Biochemist: The target is 8-oxo-dGTP diphosphatase from Mobiluncus, and the binder is an 80-residue minibinder.

Target: MVAAAILDDLDTPTRVLGAQRSYPEQWRGFFEFPGGKTEPGETPEQALRRELREELSLEVELGSRLPGIWPAHGGYDMYVYLARLGLDMVLAPGAAHLSLQWEDLAAPSSLRWLPADYPILTAIRDYFGIAGA

Starting design: GPLTPIEFQILRRFLELIGHAAGREMSEAEAMELARMVIAFYADQLSPDQVEELLDMVRREWRRRRREYLADLARRRGRR

How does it sit?

Structural biologist: Every structure and outcome here is computed, and none is measured in an assay. The binder's first helix lays Phe14, Leu17, Ile18 and Ala21 across a largely nonpolar target surface of Pro71, Pro115, Ala116, Tyr118 and Pro119. On its second helix, Met37 meets target Trp27 and Phe30, while its third helix reaches the target's C-terminal Ala133. Each trial modifies the best design so far, the parent.

Biochemist: What does E25Q do?

Structural biologist: Predicted affinity falls sharply. Binder Glu25, on the first helix, hydrogen-bonds to the backbone of target Ser109, rests against Tyr118 and forms a salt bridge with Arg125. The glutamine variant cannot be placed reliably, so this parent may depend on that charge pair.

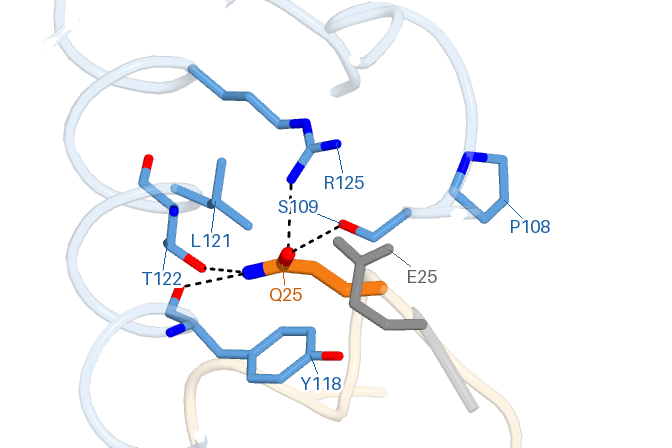
E25Q near target Ser109, Tyr118 and Arg125, with the old side chain gray, the new one orange and target residues blue. Dashes in these pictures mark polar contacts in a single prediction; the text goes by what most predictions agree on, which may be fewer bonds.

Biochemist: And F14V?

Structural biologist: It underperforms in silico. Binder Phe14 covers target Pro71 and Ala116. Valine may be too short to span them, though the variant's position is too uncertain to tell.

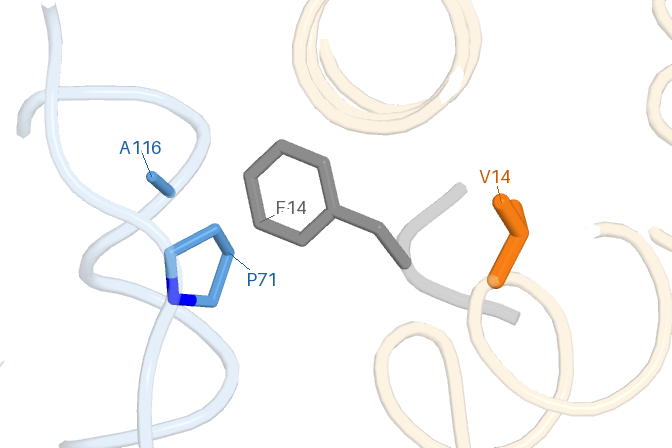
F14V beside target Pro71 and Ala116.

Biochemist: What about E25D with L34F?

Structural biologist: The pair is predicted to impair binding. Aspartate shortens the side chain reaching target Arg125, while phenylalanine adds bulk where the second helix meets target Pro115 and Tyr118. No dependable pose emerges, and neither swap can be blamed alone.

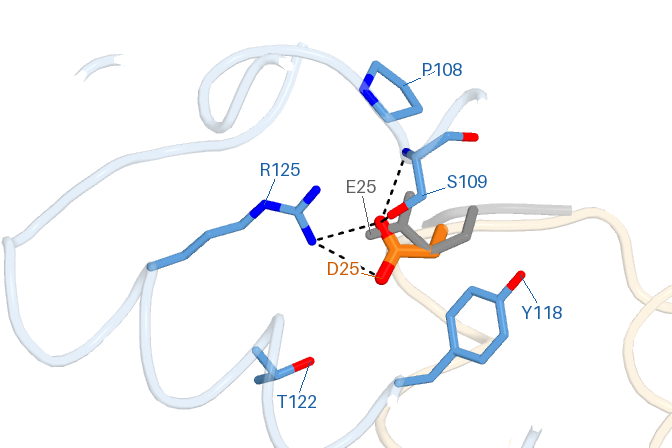
E25D near target Ser109, Tyr118 and Arg125.

Biochemist: How does I10H fare?

Structural biologist: Predicted affinity rises greatly, and this becomes the parent. Neither isoleucine nor histidine at this first-helix position holds a consistent contact with the target, so the contacts don't explain the gain.

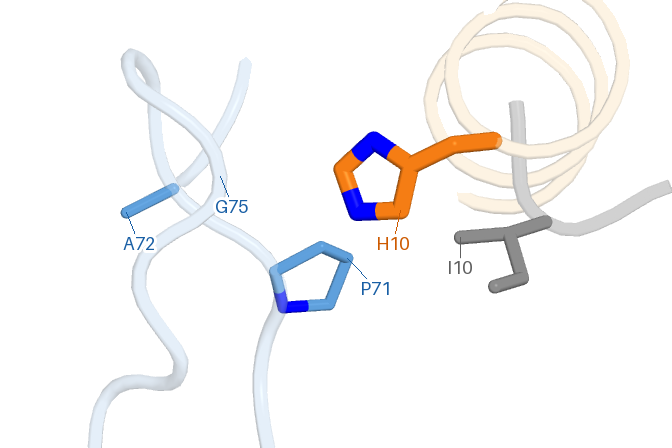
I10H near target Pro71, Ala72 and Gly75.

Biochemist: And L17E with F41V?

Structural biologist: Together they are predicted to be harmful. Binder Leu17 lies against target Pro71 and Pro119, whereas glutamate keeps only Pro119. On the second helix, Phe41 leans on target Gln26 and Trp27, which valine only grazes. A charge on a nonpolar patch and reduced packing could both contribute.

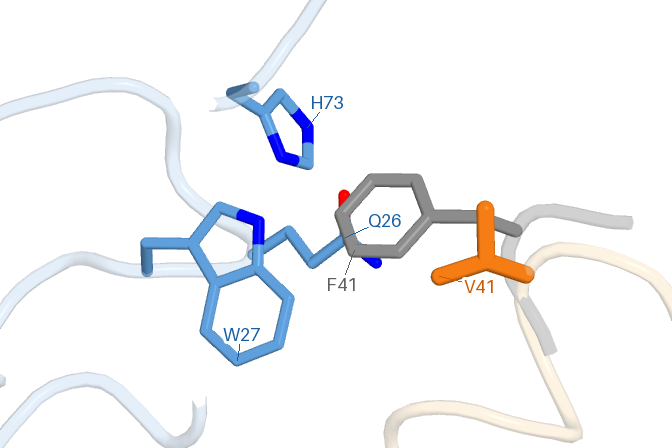
F41V beside target Gln26, Trp27 and His73.

Biochemist: What does L73Q change?

Structural biologist: Predicted affinity holds level, so the parent stays. Binder Leu73, on the third helix, has no lasting target contact. Glutamine gains a hydrogen bond to the backbone of target Ala133, but binder Phe41 loses its packing, perhaps offsetting that.

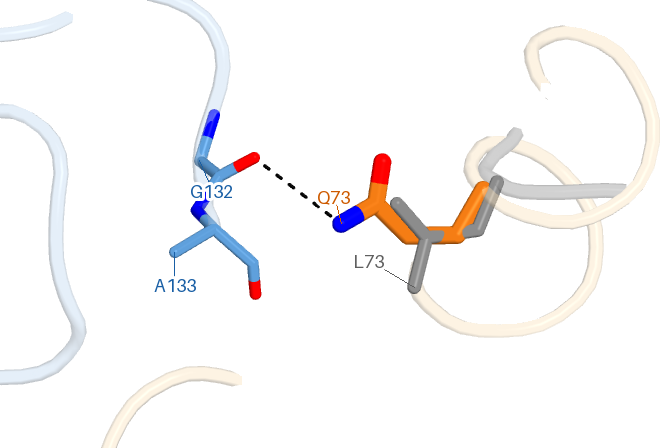
L73Q near target Gly132 and Ala133.

Biochemist: How about H10V with Y42T?

Structural biologist: That variant underperforms in silico. Neither binder position engages the target steadily before or after, leaving the cause unclear.

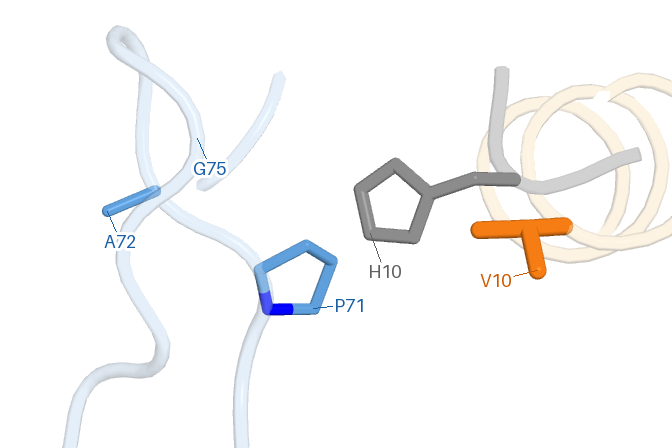
H10V near target Pro71, Ala72 and Gly75.

Biochemist: What happens with F14P?

Structural biologist: It is predicted to impair binding. In this parent, Phe14 touches target Pro71, His73 and Ala116. Proline retains only Pro71, although binder Ile18 picks up Ala116. Lost coverage probably matters, and proline may also strain the helix because it lacks a backbone amide hydrogen.

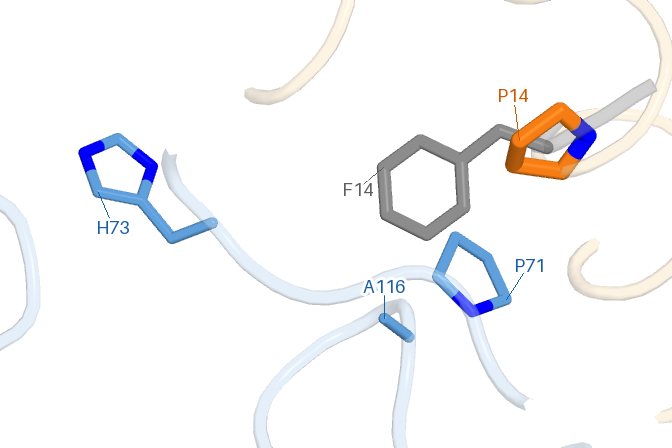
F14P beside target Pro71, His73 and Ala116.

Biochemist: And E25H with R76I?

Structural biologist: Predicted affinity falls steeply. The swaps remove the carboxylate paired with target Arg125 and the third-helix arginine resting on target Ala131. The variant has no trustworthy placement. That echoes E25Q, but this trial cannot separate the two swaps.

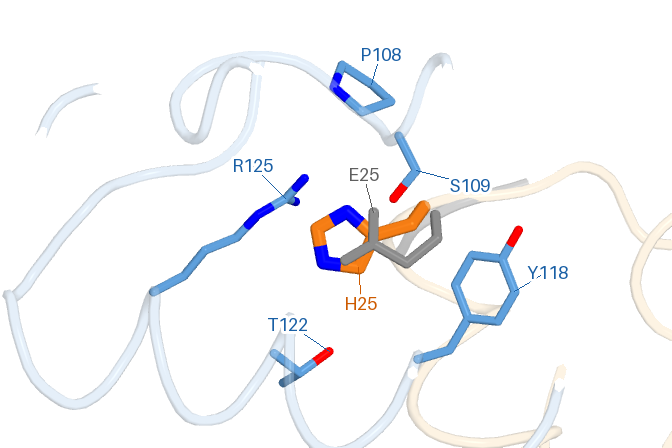
E25H, laid onto the earlier design's pose, near target Ser109, Tyr118 and Arg125.

Biochemist: What about R76F alone?

Structural biologist: It is predicted to be harmless, without a gain, and isn't kept. Packing shifts from target Ala131 to Ala133, suggesting that the target's tail accepts either side chain.

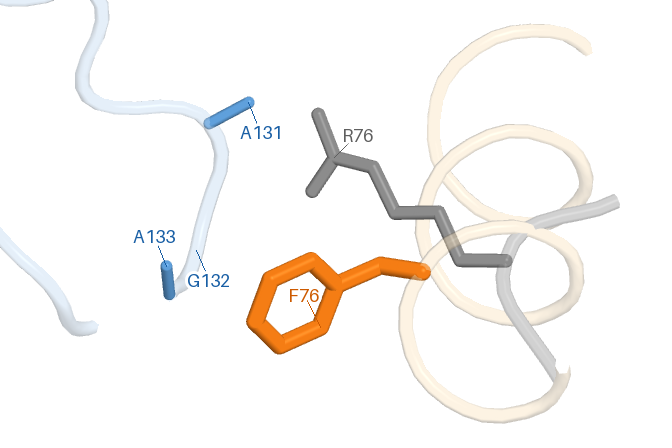
R76F beside target Ala131, Gly132 and Ala133.

Biochemist: How do F14I and L34I do together?

Structural biologist: They underperform the parent in silico. Binder Ile14 keeps target Pro71 and Ala116 but loses His73, while binder Ile34 adds target Pro115 to Tyr118. Elsewhere, binder His10 gains packing and Glu25 trades its bond to the target's Ser109 backbone for one to Thr122. Losing the ring may hurt, but much changes at once.

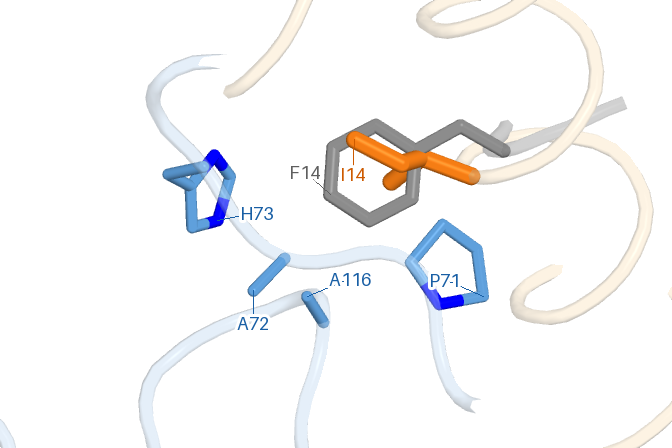
F14I near target Pro71, His73 and Ala116.

Biochemist: And F41E?

Structural biologist: It is predicted to improve binding greatly and is carried forward. Phenylalanine simply rests against target Gln26 and Trp27. Glutamate still lies against Trp27 and hydrogen-bonds to both it and target His73, whose ring NH groups plausibly suit a carboxylate. Binder His10 also settles against target Pro71 and Gly75 and bonds to the Tyr76 backbone.

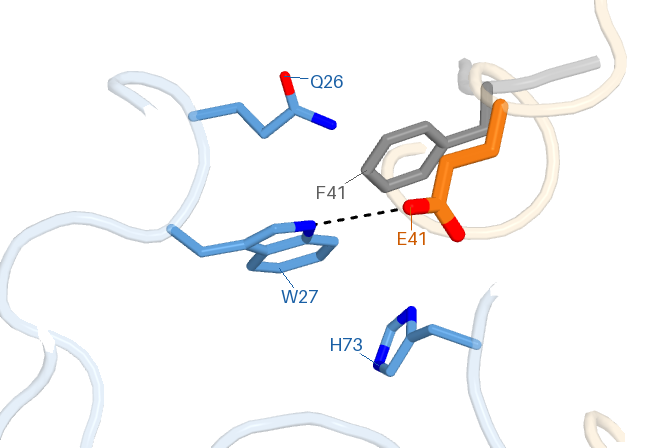
F41E beside target Gln26, Trp27 and His73.

Biochemist: What does H10V do by itself?

Structural biologist: It is predicted to be very harmful. In this parent, His10 makes those contacts plus a hydrogen bond to target Asp77. Valine maintains none, and the binder sits differently. Histidine's polar ring probably helps set the pose through bonds that neither valine nor isoleucine side chains can form.

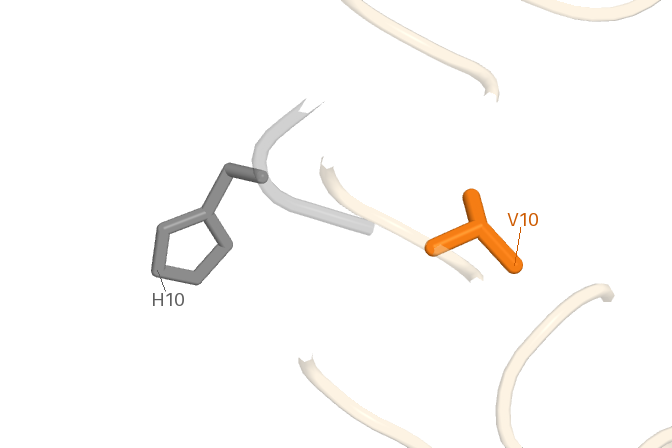
H10V, with the old binder laid onto the new pose and no target residue close enough to draw.

Biochemist: How about E25M?

Structural biologist: Predicted affinity is essentially unchanged, and the parent stays. Methionine gives up the bonds to target Ser109 and Arg125 and nestles against Tyr118 and Leu121. Nonpolar packing may compensate, or those bonds may now matter less.

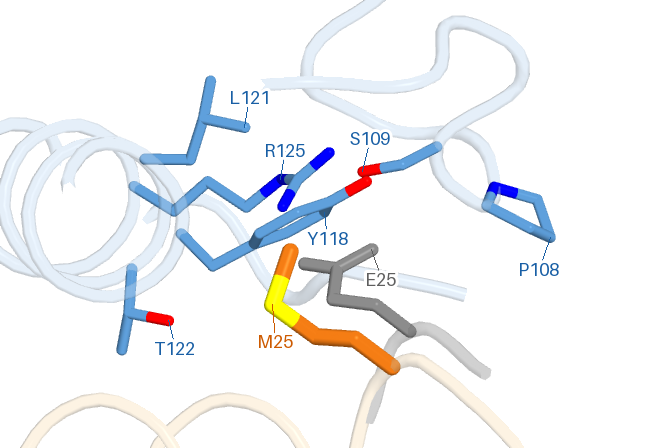
E25M near target Tyr118, Leu121 and Arg125.

Biochemist: And E25Q on this parent?

Structural biologist: This time it is predicted to be harmless, though it isn't kept. Glutamine hydrogen-bonds to target Ser109 and Thr122 and stays against Tyr118, without the salt bridge. Since the same swap is so costly in the starting design, I infer that binder His10 and Glu41 now anchor the complex enough to make that charge dispensable.

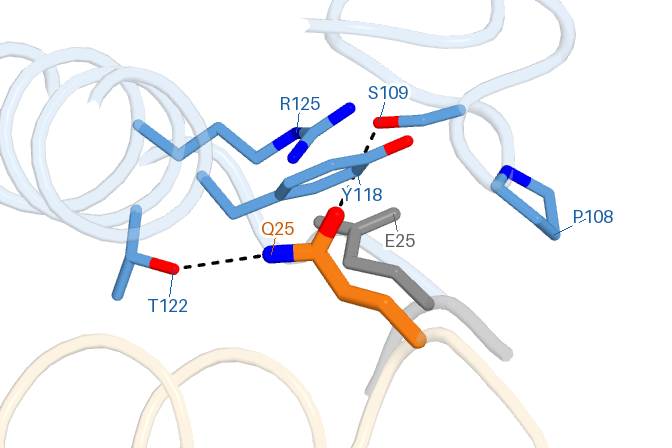
E25Q near target Ser109, Thr122 and Arg125.

Biochemist: What about E25D alone?

Structural biologist: It ties with the parent in silico, so glutamate stays. Though shorter, aspartate preserves the hydrogen bonds to target Ser109, the contact with Tyr118 and the salt bridge with Arg125.

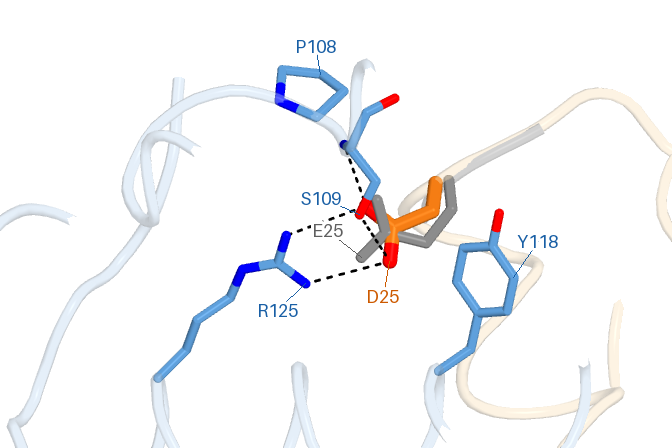
E25D beside target Ser109, Tyr118 and Arg125.

Biochemist: How does I18F with R65G fare?

Structural biologist: It outperforms the parent in silico and replaces it. Binder Ile18 touches only target Pro115, whereas phenylalanine also reaches Tyr118. Nearby, binder Phe14 gains target Pro115, binder Val38 gains target Trp27, and binder Leu34 moves from target Pro115 and Tyr118 to Phe30. Position 65, on the third helix, has no regular target contact either way. The larger ring may fill the patch better, but neither swap is tested alone.

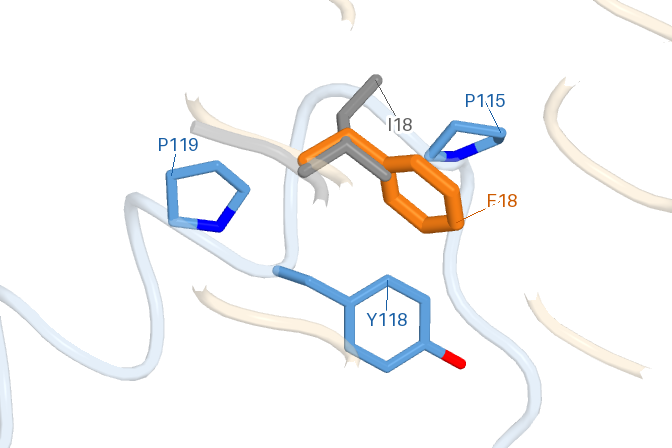
I18F beside target Pro115, Tyr118 and Pro119.

Biochemist: And F14M with E61A?

Structural biologist: Predicted affinity hardly moves, and neither is kept. Methionine retains target Pro71, Ala72, His73 and Ala116, losing only Pro115, and binder Glu41 adds a hydrogen bond to target Gln26. Third-helix position 61 stays off the interface. A long, flexible side chain seems able to cover most of what the ring does.

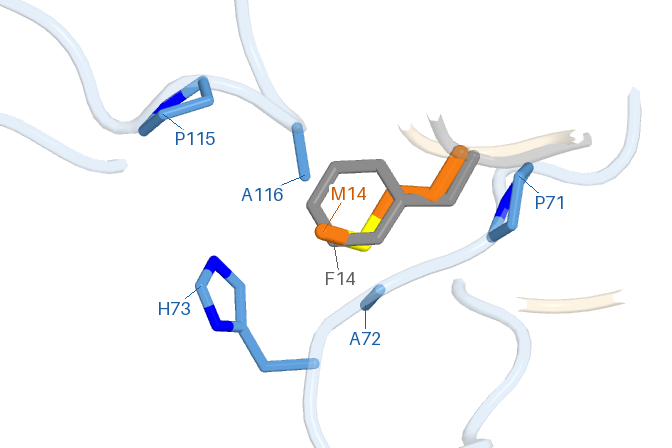
F14M near target Pro71, His73, Pro115 and Ala116.

Biochemist: What does R24M do?

Structural biologist: It is predicted to be neutral, so the parent stands. Binder Arg24, on the first helix, only brushes target Ala133, and methionine only brushes Thr122, suggesting that the position contributes little here.

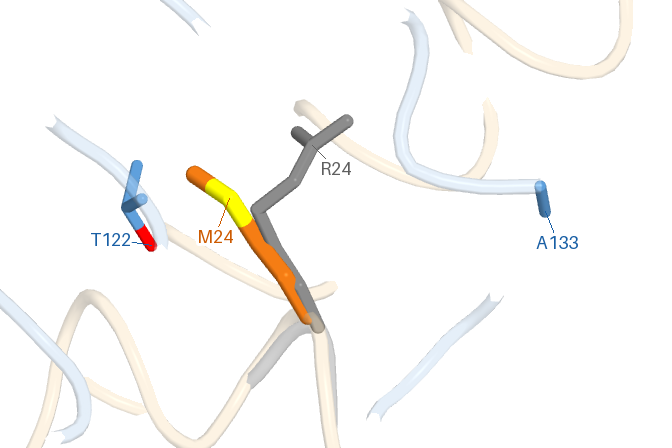
R24M near target Thr122 and Ala133.

Biochemist: Which design comes out best overall?

Structural biologist: The one carrying I10H, I18F, F41E and R65G. It far outperforms the start in silico, and its interface is modelled with confidence.

Its sequence: GPLTPIEFQHLRRFLELFGHAAGREMSEAEAMELARMVIAEYADQLSPDQVEELLDMVRREWRRGRREYLADLARRRGRR

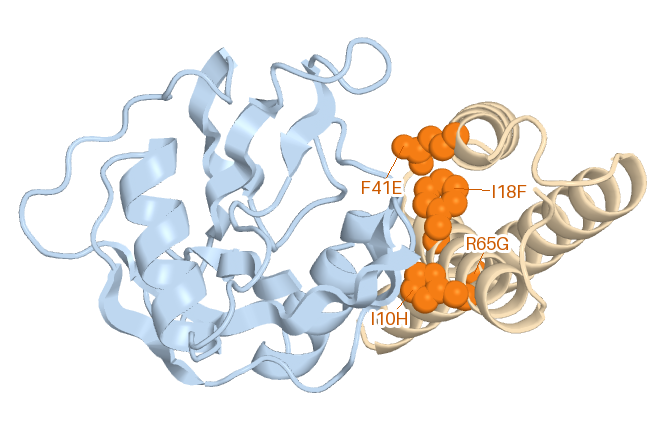
The whole final complex, with the target pale blue, the binder pale orange and side chains that differ from the start as orange spheres.

Biochemist: So what does this target want from a binder?

Structural biologist: The predictions favor a nonpolar core with polar anchors. The clearest anchors are binder His10, bonding to target Tyr76 and Asp77, and binder Glu41, bonding to target Trp27 and His73. Over the target's prolines and Tyr118, they favor large hydrophobic binder residues: phenylalanine or perhaps methionine at 14 and, judging from paired swaps, leucine at 17 and phenylalanine at 18. Binder position 25 does best with glutamate until both anchors are present, then accepts aspartate, glutamine or methionine. The predictions argue against valine at 10, short branched residues or proline at 14 and, less certainly, a charge at 17, while single swaps facing the target's tail offer little.